The starting design is a helical minibinder of 69 residues that, as modelled, finds no well-defined position on its target, a RelE/ParE family toxin from a type II toxin-antitoxin system of Weeksellaceae.

The target sequence is: MRVVFTKIAEISYGEILQFLSEVWTQREMNVFIDDVESIVTQLMEGKYRMFQKSQAGTRSALIGKKHVRMFFRKENENQINVILFFDMRQNPEKIIDLL

The starting binder sequence is: MTIEELDKKIDKLVEKYDNEKLKEVRRFFKKAKSKGIPVKKIAFFLLLLMDFLGEPDAENDLYKFVKSN

Each round mutates the working design, the best binder so far, and is judged against it. All structures and binding effects described here are computed, and experiments would be needed to confirm them.

The first round alters the binder by L48M/D51H, both in helix 3, where neither original residue can yet be assigned a partner. The predicted grip on the target loosens. The variant also lacks a reliable placement, so no contacts explain the result, and the starting design is kept.

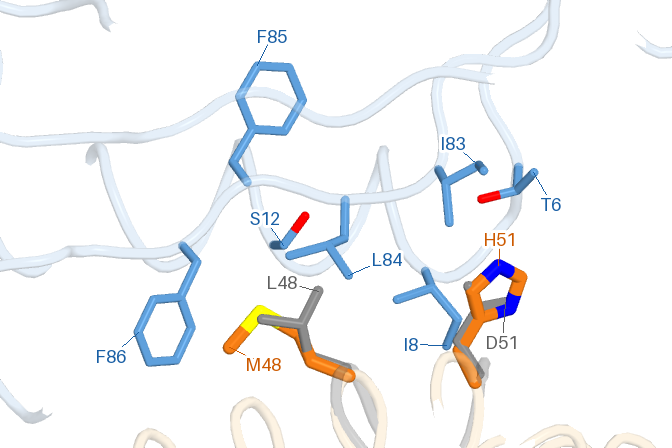
L48M/D51H, with the old binder laid onto the new pose, showing old side chains in gray, new ones in orange and target residues, including I8, I83, L84 and F86, in blue. In every panel, a dashed line is a polar contact in that particular model; a bond that most other predictions lack is treated as absent in the text.

F28M/Y63G changes aromatic residues in helices 2 and 4, again without established contacts. The pair is predicted to enhance affinity and is carried forward. The binder now takes up a definite position, with M28 against target P92, E93 and I96, and G63 just brushing target Q55. This round alone cannot apportion the gain between the mutations.

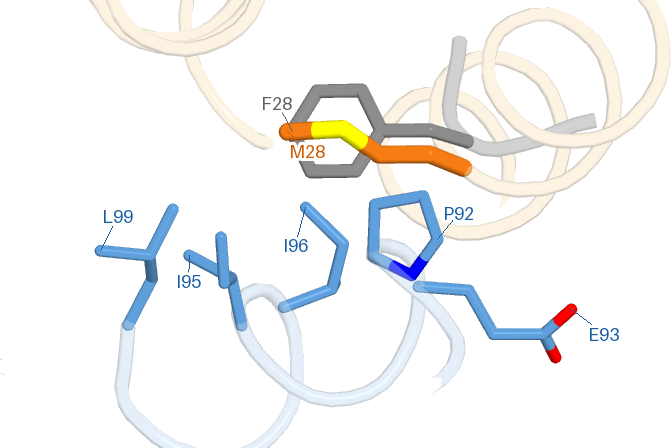
F28M beside target P92, E93, I95, I96 and L99.

In helix 3, binder K41 grazes target L99, while F45 rests on target I95 and L99. Upon K41E/F45G, the complex is expected to form less readily, and the pair is dropped. The binder no longer docks convincingly. Removing a ring from a hydrophobic patch is a plausible cause, although the charge reversal or the flexibility of glycine could also contribute.

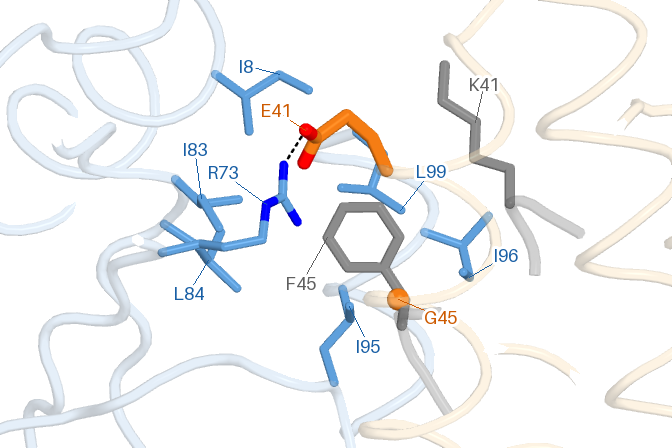
K41E/F45G among target residues including I8, I83, I95 and L99.

F44A removes the neighbouring helix 3 ring, which lies against target A56 and T58. In the prediction it makes the design bind worse, so F44 stays. The variant has no dependable placement, suggesting that a methyl group covers too little of this surface to help seat the helix.

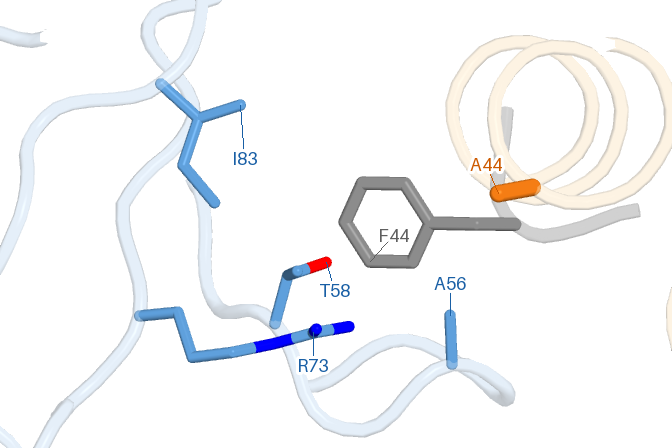
F44A with target A56, T58, R73 and I83.

The binder is next altered by M28F, restoring the original residue where methionine meets target P92, E93 and I96. Its modelled grip stays about as it was, and the working design retains M28. The ring contacts target I95 and I96. Binder K35 reaches target I96 and takes over the salt bridge to target D97 from binder K31, while binder L49 meets target P92. Since either hydrophobic residue serves at position 28, the earlier gain probably owes more to Y63G, although the contacts do not show why.

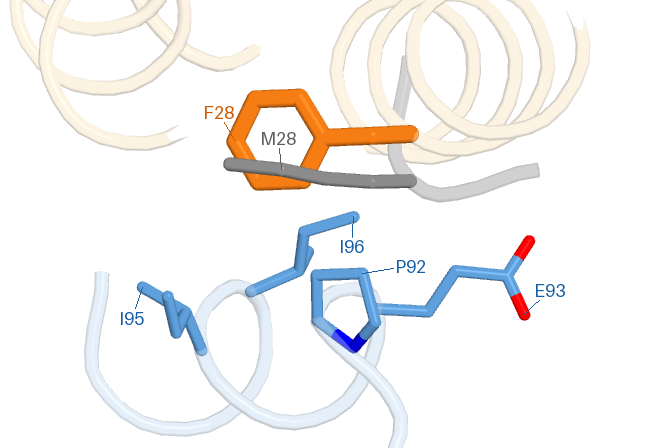
M28F facing target P92, E93, I95 and I96.

F44V/D51Y replaces the helix 3 ring on target A56 and T58, together with an aspartate that lies against target S54. Compared with the working design, it is predicted to reduce affinity sharply, and it is discarded. No clear binding arrangement survives. Valine, like alanine, may be too small to stand in for F44, but the bulky tyrosine could equally be responsible.

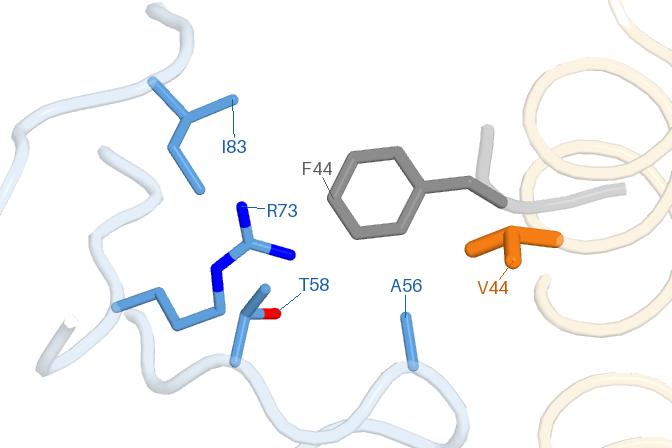
F44V, with the variant laid onto the earlier design's pose, near target A56, T58, R73 and I83.

Binder K35, in helix 2, makes only glancing contact with target I96 and D97. Upon K35V, the modelled complex forms less readily, and lysine is retained. The binder's position becomes uncertain, which such light contacts hardly explain. The loss of a positive charge near target D97 may matter, as may valine's poorer fit to a helix.

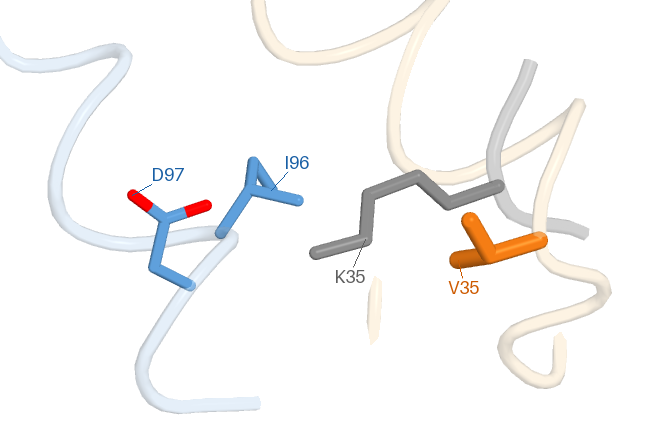
K35V next to target I96 and D97.

F45L puts a smaller hydrophobic residue in place of the helix 3 ring that covers target I95 and L99. It is computed to make the design bind worse and is not adopted. Once again the binder has no settled place on the target. Because the mutation comes alone, it suggests that this site needs the size or flat shape of phenylalanine as well as its hydrophobicity.

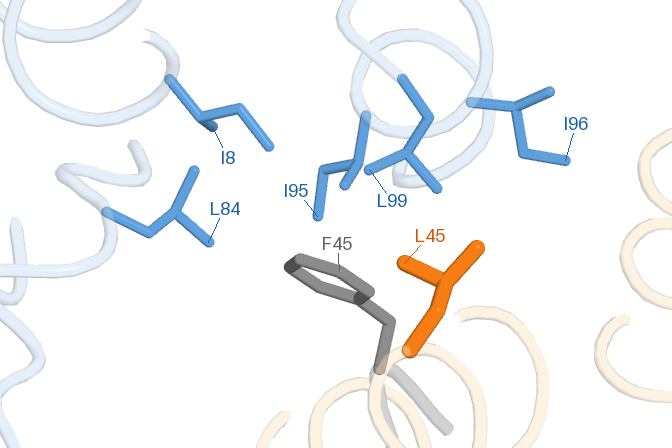
F45L with target I8, L84, I95, I96 and L99.

Further along helix 3, the binder is altered by F52I, at a ring that leans on target F86. Its predicted grip tightens greatly, and the variant becomes the working design. I52 nestles among target F71, F86 and M88. Elsewhere, binder K31 gains a salt bridge to target E93, K35 a hydrogen bond to the backbone of target D97, and F45 a contact with target I8, while binder E24 and L49 leave target P92 and F86, respectively. The compact, branched side chain probably fits this hydrophobic patch better and lets both helices settle.

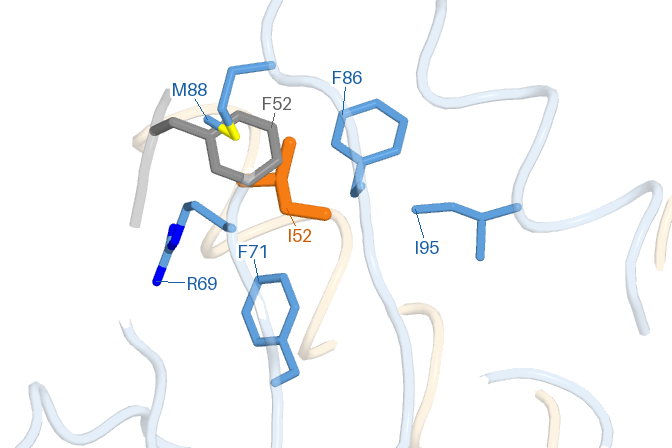
F52I amid target R69, F71, F86, M88 and I95.

Binder F45 now touches target I8, I83, I95 and L99, and L49, a helical turn away, touches target P92 and I95. F45L/L49W is predicted to reduce affinity and is set aside. L45 keeps only target I95 and L99. W49 lies on target P92 and I96 and hydrogen bonds to the P92 backbone. Despite some new packing elsewhere, binder M28 loses target I96, K31 its salt bridge to target D97, and K35 its hydrogen bond to the backbone of target I96. Tryptophan may displace helix 2, but F45L is already unfavorable alone, so the effect of L49W remains unresolved.

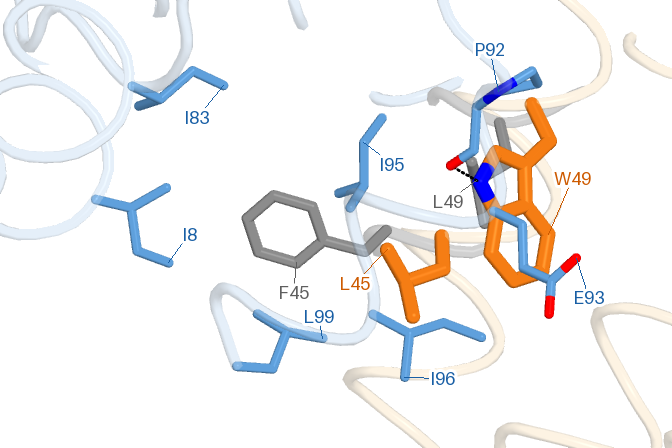
F45L/L49W with target residues including I8, I83, P92, I95, I96 and L99.

Binder I37 sits in the loop between helices 2 and 3, against target L99. Upon I37M, the complex is predicted to form far less readily, so isoleucine remains. M37 reaches target I96 as well as L99, and binder F45 also gains target I96. However, binder A32 loses its packing on that residue and binder K35 its hydrogen bond to the same residue's backbone, while the salt bridge to target D97 passes from K31 to K35. The longer, unbranched chain may intrude where helix 2 meets the target, so that its extra reach comes at a cost.

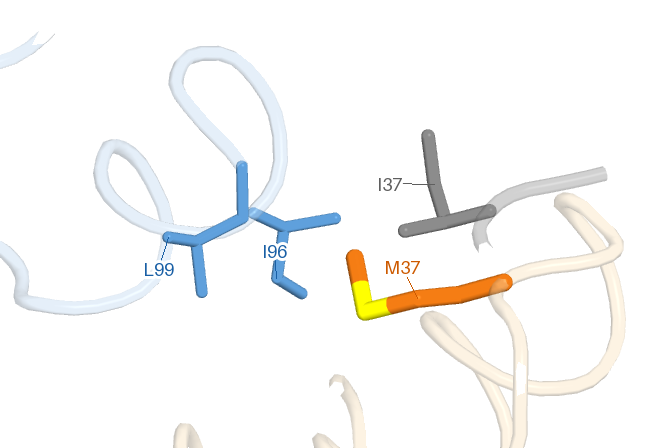
I37M beside target I96 and L99.

The binder is then altered by L49I, where helix 3 lies over target P92 and I95. Its computed grip tightens, and the mutation joins the working design. I49 keeps both partners and adds target I96, and binder L53 comes to rest on target P92. The two side chains are isomers, so the gain probably reflects shape, with branching nearer the backbone suiting this face of the target helix.

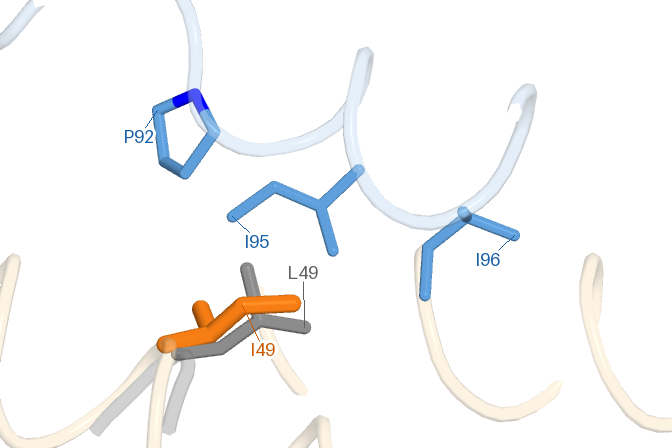
L49I against target P92, I95 and I96.

E24M changes a helix 2 glutamate that has no persistent contact with the target. It is predicted to leave affinity about the same and is not taken up. M24 only skims target N91, and the position appears too peripheral for a hydrophobic side chain to bury useful surface.

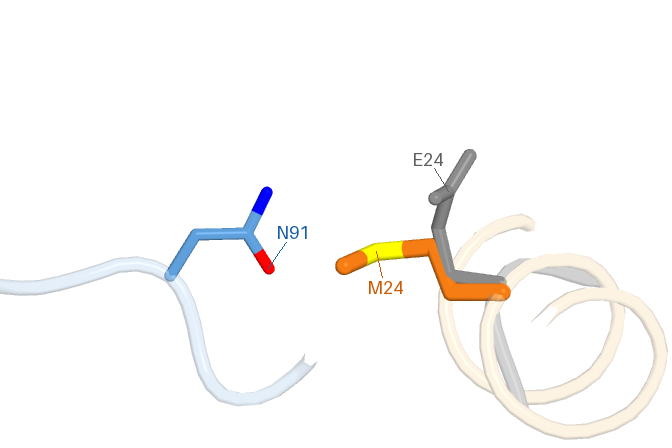
E24M near target N91.

Binder G63, in helix 4, likewise has no lasting partner at this stage. Upon G63Y, which restores the starting residue, the complex is expected to form more readily, and tyrosine is carried forward. Y63 lies on target A56. Binder P56 gains contact with target Q55, E59 hydrogen bonds to target S54, and K41 meets target L99, although F44 leaves target T58. The ring may steady helix 4 against the target loop. Since glycine appears to help in the starting background, the value of tyrosine probably depends on how the intervening mutations seat the binder.

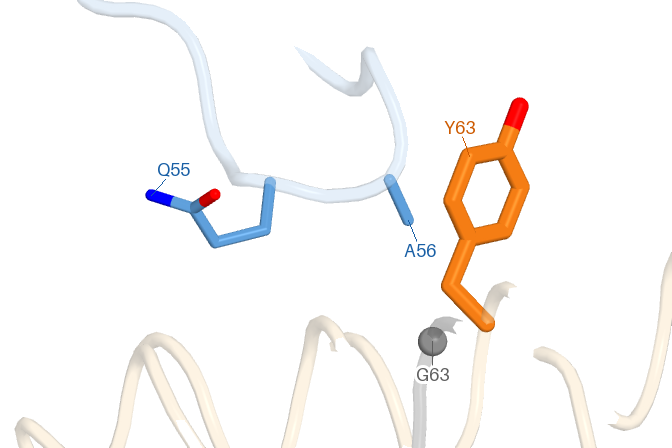
G63Y with target Q55 and A56.

I49S places a small polar residue where helix 3 covers target P92, I95 and I96. By prediction it makes the design bind far worse, and I49 is kept. Serine scarcely reaches target P92 and I95, and binder K35 loses its hydrogen bond to the backbone of target D97. New contacts from binder E24 to target N91 and from binder E59 to target S54 apparently cannot repay the lost hydrophobic packing.

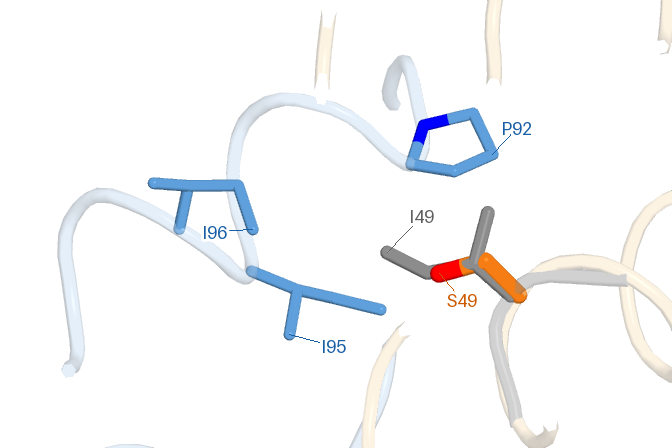
I49S facing target P92, I95 and I96.

In the loop, the binder is altered by I37L, at the side chain resting on target L99. Its modelled grip is essentially unchanged, and the working design keeps I37. Leucine makes the same contact. Taken with the methionine result, this suggests that the site accepts either branched isomer but is sensitive to a longer reach.

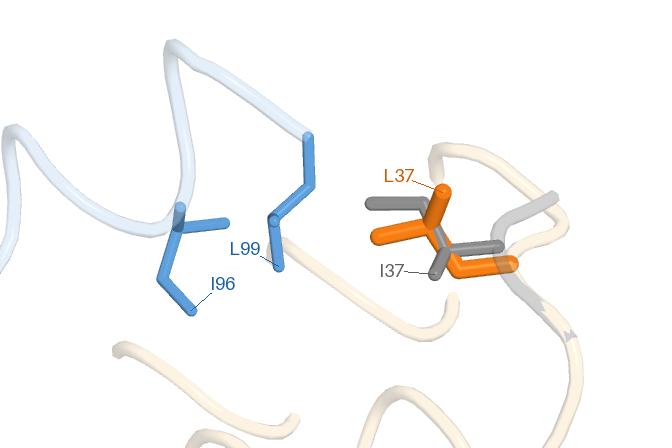
I37L beside target I96 and L99.

Binder L47, in helix 3, touches target A56. Binder E59, in helix 4, lies along target Q55 and hydrogen bonds to target S54 and the backbone of Q55 and A56. L47W/E59T is predicted to reduce affinity greatly and is rejected. W47 contacts target Q55 and A56, but T59 barely reaches target Q55 and makes none of those hydrogen bonds. Binder K41, L48 and P56 also lose target L99, T58 and Q55, respectively. Threonine is probably too short for the polar network, though crowding by tryptophan may share the blame.

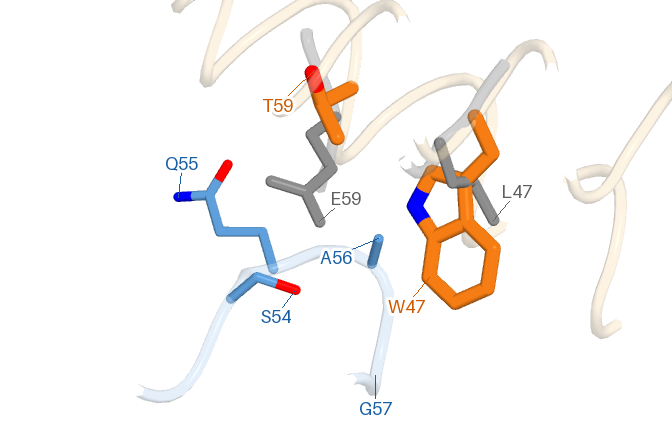
L47W/E59T along target S54, Q55, A56 and G57.

L47E introduces a charge at the same helix 3 leucine beside target A56. The design is predicted to bind much as before, and L47 is retained. E47 still touches target A56, and binder E59 gains packing there, while K41 loses target L99. Position 47 thus seems not to require a hydrophobic residue. That points toward E59T as the cause of the preceding loss, without showing that tryptophan is harmless.

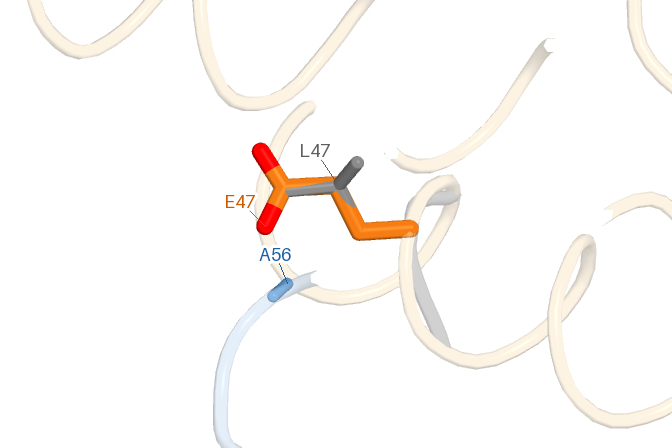
L47E next to target A56.

The best design overall carries F28M/L49I/F52I, with position 63 returned to tyrosine. It has a well-defined modelled interface and is predicted to bind far better than the starting design.

Its sequence is: MTIEELDKKIDKLVEKYDNEKLKEVRRMFKKAKSKGIPVKKIAFFLLLIMDILGEPDAENDLYKFVKSN

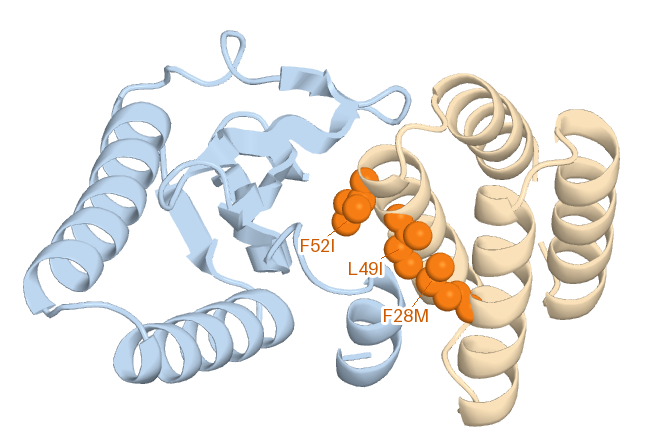
The whole final complex, with the target in pale blue, the binder in pale orange and the side chains that differ from the start as orange spheres.

For this target, the predictions favor closely fitted hydrophobic side chains across the helix bearing P92, I95 and I96 and the adjacent strands. Binder helix 3 supplies most of them. Isoleucine is preferred at position 52, against target F71, F86 and M88, and at position 49, against target P92, I95 and I96. Phenylalanine is favored at position 45, spanning target I8, I83, I95 and L99, and at position 44, which ends up against target R73 and I83. Binder position 28 accepts methionine or phenylalanine, and position 37 isoleucine or leucine.

Around this core, the predictions favor long polar side chains. Binder K31 pairs with target E93 and D97, K35 bonds to the backbone of target I96 and D97, and E59 engages target S54 to A56, although only K35 is tested alone. Binder Y63 helps once the core is fitted, whereas E24M and L47E make little difference. The changes to avoid are smaller residues at binder positions 44 and 45, a small polar residue at 49, valine at 35, methionine at 37 and, less certainly, a shorter side chain at 59.